# An antibody Fv against an alphaproteobacterial HMA domain

The surface covered by this antibody Fv, on an HMA domain-containing protein from Alphaproteobacteria, ran from a loop bearing cysteine and proline, along the following helix, and onto the neighbouring strands. All structures and binding outcomes described here were predicted by computation, and none was measured.

Target sequence: MSALFAAPAFAAEQVVRLEVGGLTCPSCSFIVGNSLKSVESVVIEDFAEGEDPSEGLYTVRFDDEVTSTDALIAAVEENGYPAALLEDPVSGEGS

Starting Fv: VH: QVQLVQSGAEVKKPGASVKVSCKASGYDFTSYYMNWMRQAPGQGLEWMGWINARNGDTTYADKFQGRVTFTLDTSISTAYMELSRLRSDDTAVYYCARDPEEFEEFDEGYWGQGTLVTVSS VL: DVVMTQSPLSLPVTLGQPASISCRSSQSLHEFGGIYLLHWYLQKPGQSPQLLIYLASDRASGVPDRFSGSGSGTDFTLKISRVEAEDVGVYYCMQAEYVPYTFGQGTKLEIK

Modelled complex:
């Protein structure tokens, strides 16, 4: 069955929370969101302001066979925004 | 529907101050930045700065630093722009405009109707 | 400050003909994941400015598809495929990448 459900059945779907700082301008959260969406397989499920108003929390789903959390962080940091994973991933893979 | 309604026209003398209000409706006021712009008669647009309606943080264009103050009254969804030590070249129409802050979409821009401030001796 | 230079500053156009407006920035705008923080506004006579094109190429809600935007880096263009009477007004480009945000000088479109 493996080949026909391409992808492997394994939707190697991961859901992580990425904390992003430096959100001090009107377009900042959009720039970060757009940067994340440019990474292969990425879907943003949610955005919320962090405890610090200049921080934001992105809930991101992606295929870990083609994309990594390091790639997510790199895409955000390339545009000048500090980013870090928030603790344990919130995914159907059980972390 | 989103609306930004500004206070009425004002006539001021040089050296005075003016405070323009911008009352917002139709959206969550504290979720968006508010920009302020002005336009001298027959001239182009000039950005003055923004205020984050959630926390009151401001950024002013250097040209206005020290003369302009943006404030909020979130209980009535209103933003204010105060410009002090007025000069005749401050005569302009002043606009408030909501900036989008959607992480996935760029919302429509919404502008107030403008407030004419005339500074004459 | 980033200077935005529009050309032409006056644009008389015959109804039904195309129009093109250039906007050039003194400093290159960065591409943020396929977008540029460059917007176009139309100020119709006696009105507040209204957003026409955002992120260099995206039409605001309700804007007819005869309006299009393009460009990158320092060079951006607004095109109107067929000018209509309601298109009269002053067109402004604005960059929103660098503080202070800056507008072009405006291009006044008139029907001749």

The prefixes H: and L: mark the binder's heavy and light chains, each numbered sequentially, and target residues have no prefix. At the start, H:Tyr33 and H:Trp50 lay against Cys25 and Pro26, CDR-L1 followed the helix from Ser27 to Asn34, and CDR-H3 reached across to Ile44 and Phe47.

## 1. H:R54K + H:N55R

This CDR-H2 mutant was predicted to bind about as well as the start, which remained the running best. Lysine kept the salt bridge to Glu49 but lost the packing there, while H:Arg55 rested on Pro53, which asparagine had only grazed.

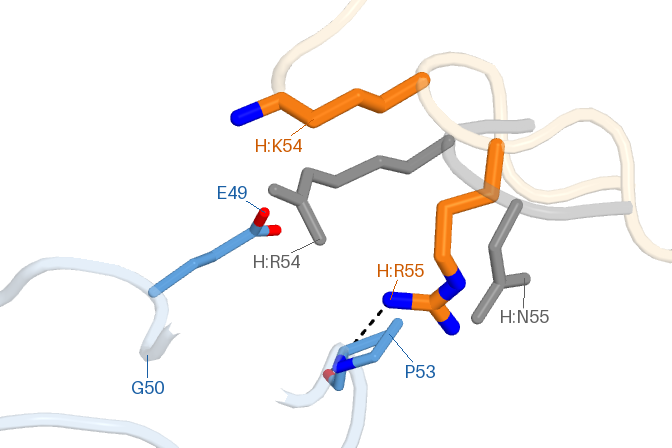
H:R54K + H:N55R near Glu49 and Pro53, with old side chains gray, new ones orange and target residues blue. Each close-up shows one of several predicted models, with close polar atoms joined by dashes; the text goes by what most predictions agree on, which may be fewer bonds.

## 2. H:F103R

Predicted binding hardly changed, and the substitution was not kept. In CDR-H3, phenylalanine had covered Ser29, Ile44, Asp46 and Phe47; arginine retained Phe47 and formed a salt bridge to Glu49. The Fv shifted, bringing H:Pro100 onto Phe30 and taking H:Phe106 off it, among other exchanges that apparently balanced out.

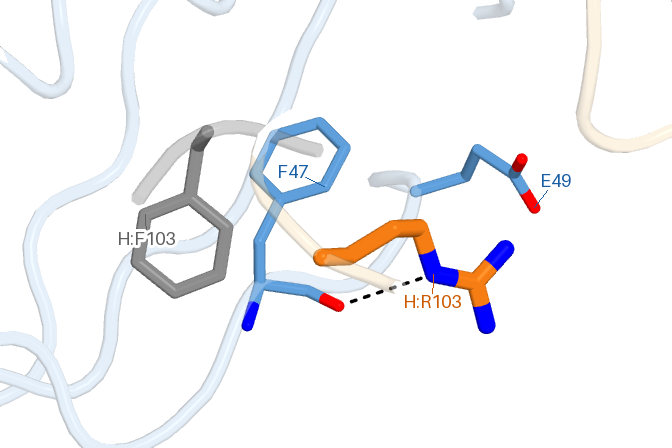
H:F103R beside Phe47 and Glu49, with the old binder superposed on the new pose.

## 3. H:E104L

The prediction was level with the start, which stayed in place. Leucine traded a backbone hydrogen bond to Lys37 for packing against Ile44, Phe47 and Tyr58. That hydrophobic patch seemed to suit it, so the contacts did not explain the lack of gain.

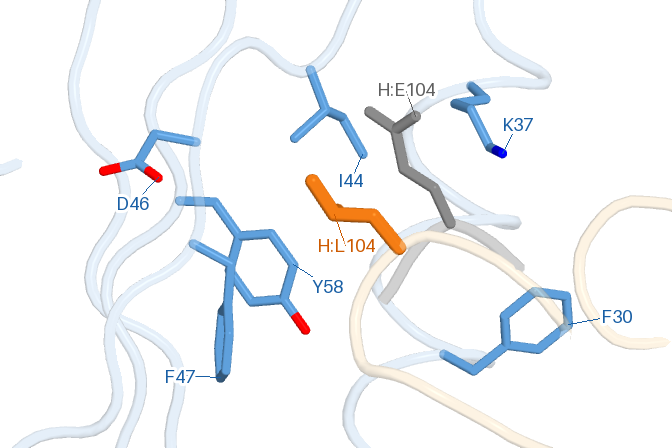
H:E104L with Lys37, Ile44, Phe47 and Tyr58.

## 4. L:F32P

This mutant was predicted to bind worse. In CDR-L1, phenylalanine had leaned on Ile31 and Asn79 and made a backbone hydrogen bond to Asn34. Proline removes the aromatic ring and constrains the backbone, either of which could have hurt, but the complex could not be modelled reliably enough to tell.

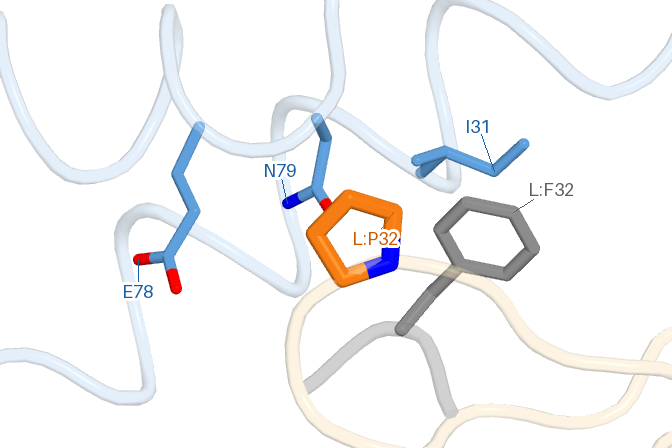
L:F32P superposed on the earlier design's pose, near Ile31 and Asn79.

## 5. H:E101F + H:F103R

The pair was predicted to bind far better and became the running best. H:Glu101 had scarcely reached Pro26, whereas phenylalanine lay against Pro26, Ser27 and Phe30. H:Arg103 kept only Phe47 of its predecessor's packing partners. As the Fv shifted, H:Glu104 left Lys37 for Ser29 and Phe47.

Since H:F103R alone had been neutral, H:E101F made the difference in this background, probably by replacing a charge with a ring that could cover proline and phenylalanine together. Whether it needed the arginine was not tested.

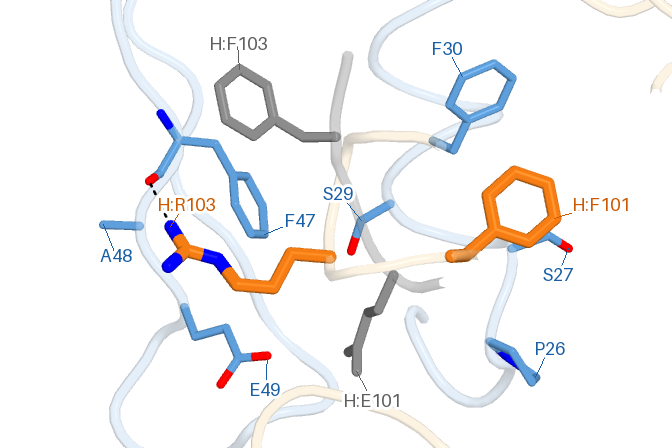
H:E101F + H:F103R with Pro26, Ser27, Phe30 and Phe47, the old binder superposed on the new pose.

## 6. H:R54L

Predicted binding was essentially unchanged, so mutant 5 stayed the running best. The salt bridge to Glu49 gave way to a nonpolar contact with Pro53. Either the bridge was worth little or the new packing made up for it.

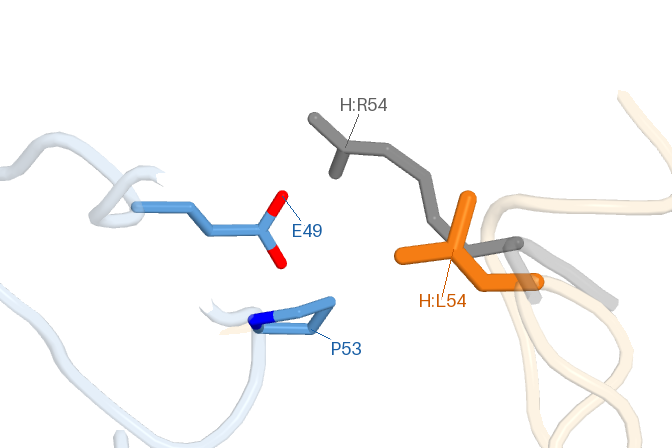
H:R54L with Glu49 and Pro53.

## 7. H:Y33V + L:G33R

Here the Fv was predicted to bind far worse. In CDR-H1, valine held Pro26 but lost Cys25. L:Arg33 gave up glycine's backbone hydrogen bond to Asn34 for packing on Ser35 and Ala75, a hydrogen bond to Ser38 and a salt bridge to Glu78. The Fv moved, and L:Leu37 left Ser27. The new contacts may have come at the expense of the original fit, though either substitution could have been responsible.

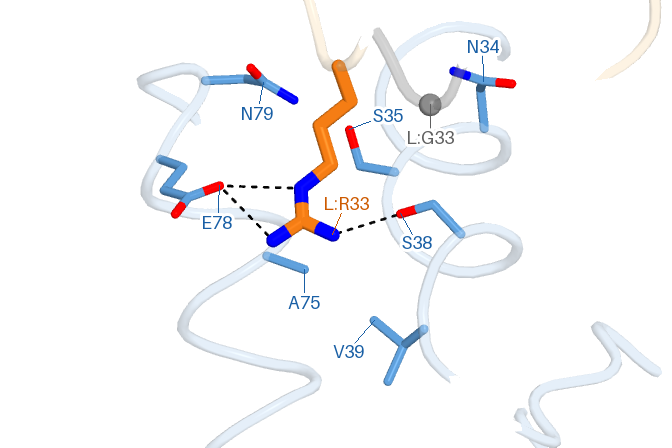
L:G33R among Asn34, Ser35, Ser38, Ala75 and Glu78.

## 8. L:L37G

Removing this side chain made predicted binding worse. Leucine had sat against Ser27 and Ile31 on the helix, where glycine made no lasting contact. Although L:Ile35 picked up Asn34, L:Phe32 and L:Gly33 lost their backbone hydrogen bonds to it, suggesting that the leucine also braced CDR-L1.

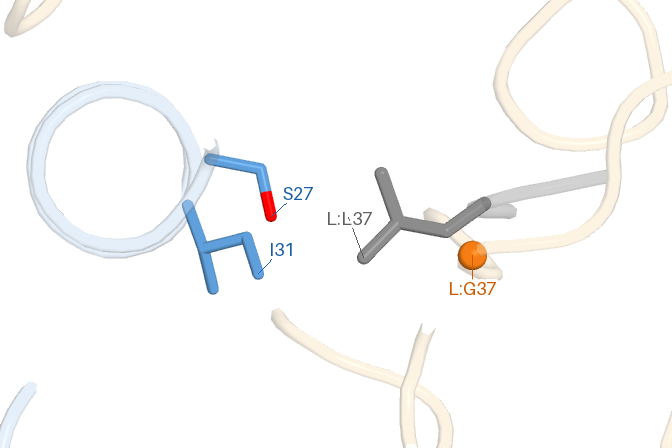
L:L37G opposite Ser27 and Ile31.

## 9. H:F101L + H:E104Y

The combination was predicted to bind worse than mutant 5. H:Leu101 kept Ser27 and Phe30 but lost Pro26. H:Tyr104 left Ser29, lay on Ile44, Asp46 and Phe47, and made a backbone hydrogen bond to Lys37, while L:Phe32 lost its bond to Asn34. Poorer coverage of Pro26 or Ser29 was a plausible cause.

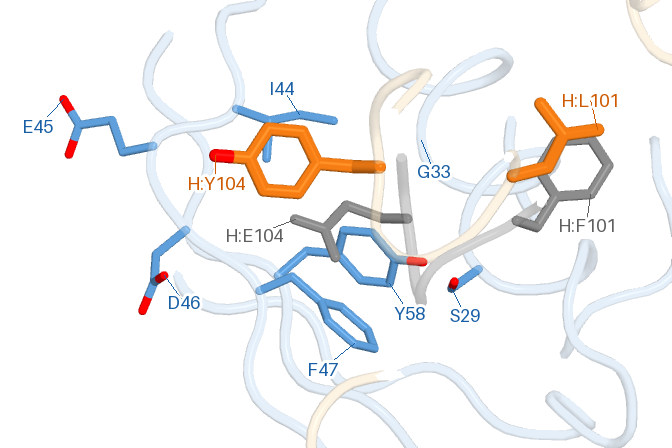
H:F101L + H:E104Y with Ser29, Ile44, Asp46 and Phe47.

## 10. H:E104L

Built on mutant 5, this one was predicted to bind better and became the running best. Leucine kept glutamate's contacts with Ser29 and Phe47 and extended to Ile44 and Tyr58, and H:Arg103 gained a backbone hydrogen bond to Ser29. The same substitution had been neutral in mutant 3, so the remodelled CDR-H3 probably positioned it to profit from the hydrophobic patch.

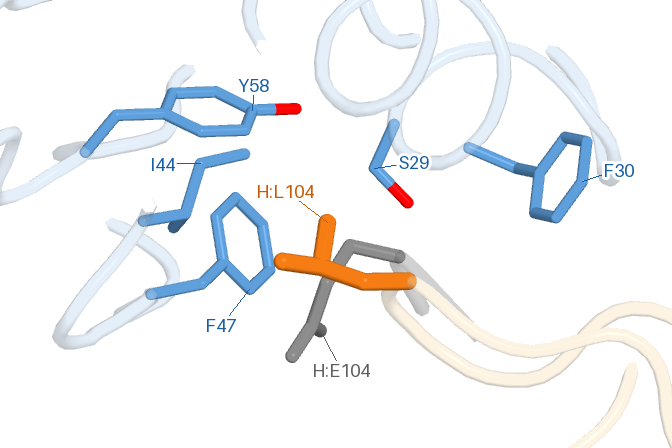
H:E104L with Ser29, Ile44, Phe47 and Tyr58.

## 11. H:L104W + H:E105Y

With these aromatics, predicted binding was worse. Tryptophan touched Ile44, Asp46 and Phe47 but lost Ser29 and Tyr58, and H:Arg103 lost hydrogen bonds to Ser29 and Phe47. H:Tyr105, like the glutamate, only skimmed Phe30. The indole may have been too bulky, although it was not tested alone.

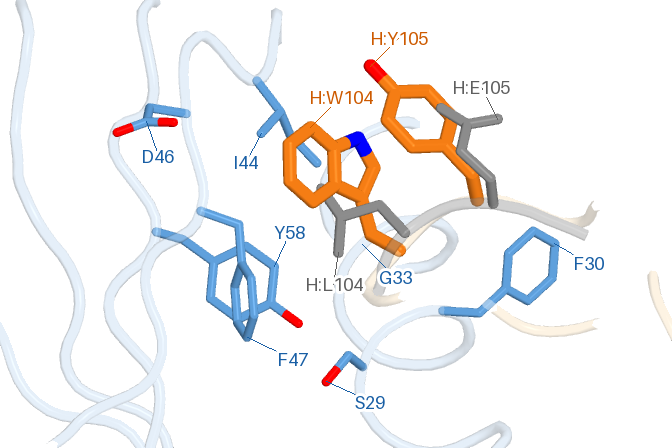
H:L104W + H:E105Y near Ser29, Phe30, Ile44, Phe47 and Tyr58.

## 12. H:L104Q

The glutamine mutant was predicted to bind worse. It stayed on Phe47 and hydrogen-bonded to Tyr58 and the Ser29 backbone, but gave up leucine's packing with Ser29, Ile44 and Tyr58. An amide must shed water to make such bonds, and they apparently did not repay the lost nonpolar contact.

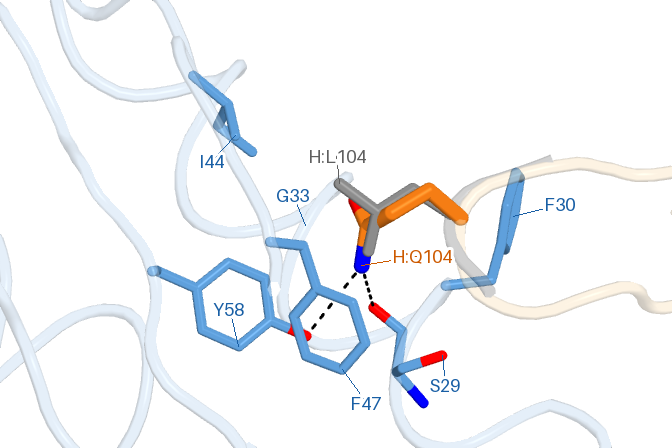
H:L104Q among Ser29, Ile44, Phe47 and Tyr58.

## 13. H:F101I

Isoleucine gave worse predicted binding. It reached only Phe30, where the ring had also covered Pro26 and Ser27. H:Glu102 met Pro26, and H:Arg103 exchanged its hold on Phe30 and Phe47 for a salt bridge to Glu49. The smaller, branched side chain seemed to unsettle the loop around it.

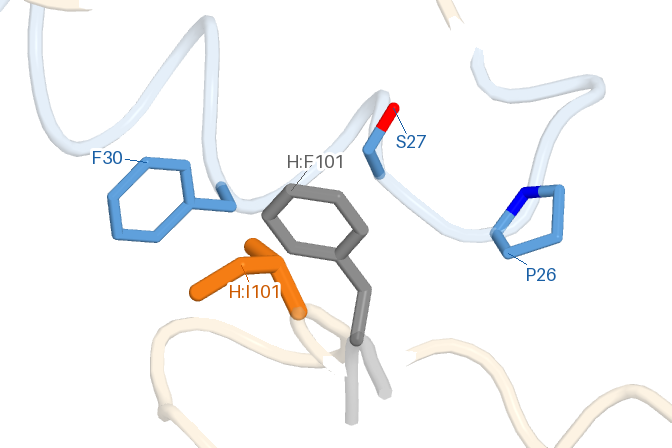
H:F101I facing Pro26, Ser27 and Phe30.

## 14. H:W50L + L:G33L

This pair was predicted to bind worse than mutant 10. H:Leu50 retained Pro26 but lost Cys25, which the broad indole had also covered. L:Leu33 touched Ser38 and lacked glycine's backbone hydrogen bond to Asn34. Either loss could have accounted for the result.

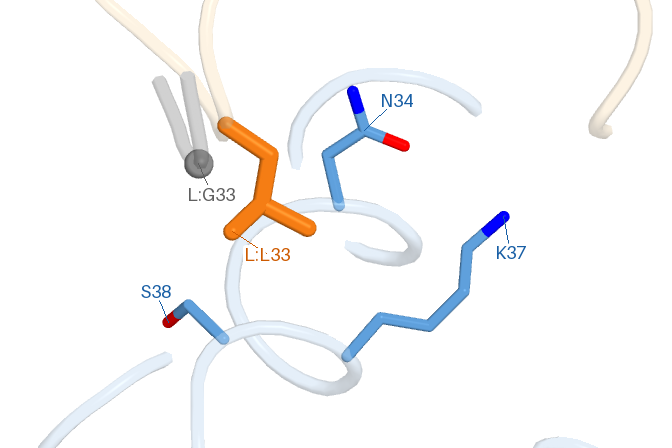
L:G33L near Asn34, Lys37 and Ser38.

## 15. H:N55Q + H:D99I

Predicted binding was far worse, although H:Gln55 still met Pro53 and H:Ile99 still met Pro26. The losses lay elsewhere: H:Phe101 came off Pro26 and Ser27, and H:Arg103 lost its backbone hydrogen bond to Ser29. The aspartate at the base of CDR-H3 may have supported the loop's shape, but its role was not isolated.

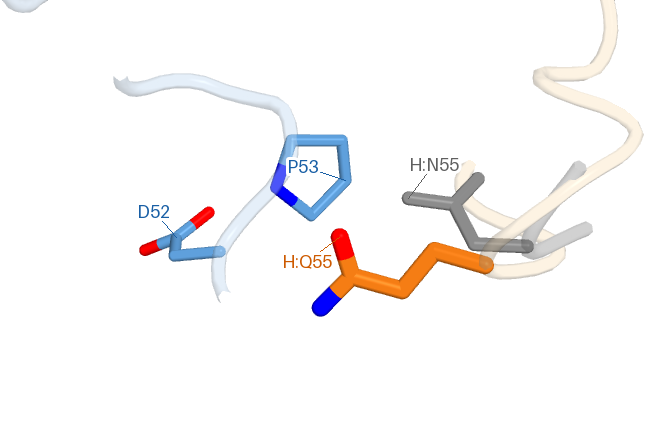
H:N55Q beside Asp52 and Pro53.

## 16. H:L104F + H:F106Y

The mutant was predicted to bind worse. H:Phe104 held Ile44 and Phe47 but not Ser29 or Tyr58, and H:Arg103 again lost its bond to Ser29. Either ring at H:106 merely brushed Phe30. The resemblance to mutant 11 suggested, without proving, that aromatics fitted poorly at H:104.

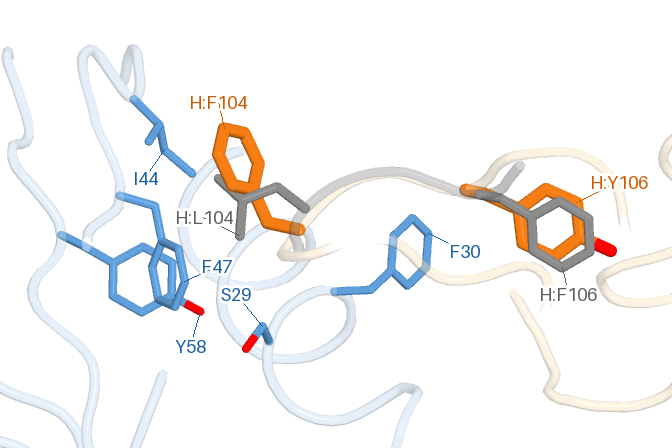
H:L104F + H:F106Y with Ser29, Phe30, Ile44, Phe47 and Tyr58.

## 17. L:I35F

The prediction showed no clear change, and mutant 10 remained the running best. Phenylalanine added Ile31 and Asn34 to isoleucine's contact with Phe30, but L:Phe32 and L:Gly33 lost their backbone hydrogen bonds to Asn34. The wider packing may simply have offset that loss.

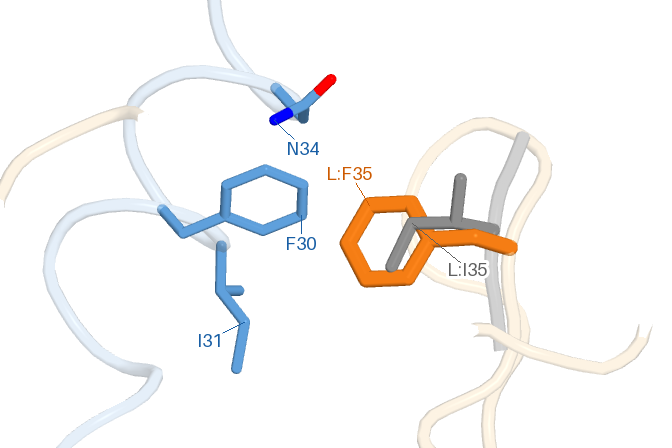
L:I35F along Phe30, Ile31 and Asn34.

## 18. H:Y33H + L:G33L

These substitutions left the Fv predicted to bind worse. The smaller histidine ring kept Pro26 but lost Cys25, and L:Leu33 again swapped the Asn34 hydrogen bond for contact with Ser38. As in mutants 7 and 14, the heavy- and light-chain effects could not be separated.

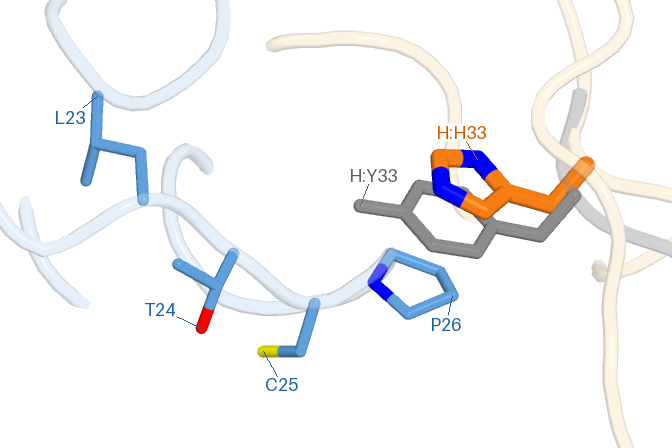
H:Y33H by Leu23, Thr24, Cys25 and Pro26.

## What this target wants from a binder

The best design overall was mutant 10, carrying H:E101F + H:F103R + H:E104L. It was predicted to bind far better than the start, with a confidently modelled interface.

Final Fv: VH: QVQLVQSGAEVKKPGASVKVSCKASGYDFTSYYMNWMRQAPGQGLEWMGWINARNGDTTYADKFQGRVTFTLDTSISTAYMELSRLRSDDTAVYYCARDPFERLEFDEGYWGQGTLVTVSS VL: DVVMTQSPLSLPVTLGQPASISCRSSQSLHEFGGIYLLHWYLQKPGQSPQLLIYLASDRASGVPDRFSGSGSGTDFTLKISRVEAEDVGVYYCMQAEYVPYTFGQGTKLEIK

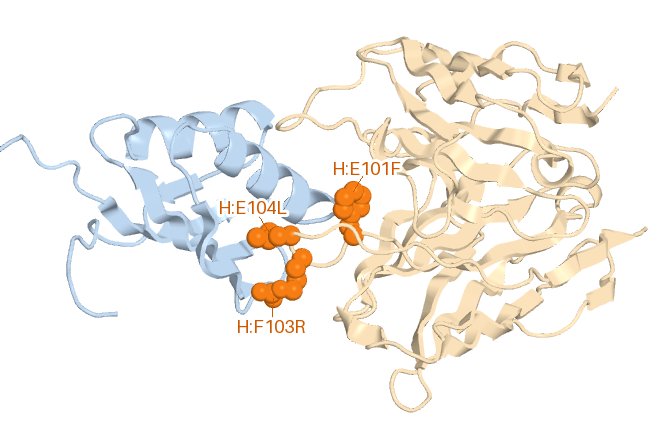
The whole final complex, with the target pale blue, the binder pale orange and side chains that differ from the start as orange spheres.

The predictions favored an aromatic ring at H:101, spanning Pro26, Ser27 and Phe30, and alongside it a medium-sized aliphatic residue at H:104, against Ser29, Ile44, Phe47 and Tyr58. Between them, H:Arg103 hydrogen-bonded to Ser29, Phe30 and Phe47. Along the helix, they favored keeping the hydrophobic L:Phe32 and L:Leu37. On the evidence of paired substitutions only, they also favored large aromatics at H:33 and H:50 over Cys25 and Pro26, aspartate at H:99, and glycine at L:33 beside Asn34.

H:54, H:55 and L:35 tolerated some change without predicted gain. The designs to avoid had smaller aliphatic residues at H:101, polar or aromatic ones at H:104, proline at L:32 or glycine at L:37. New salt bridges and hydrogen bonds brought no predicted benefit when existing packing was lost along the way.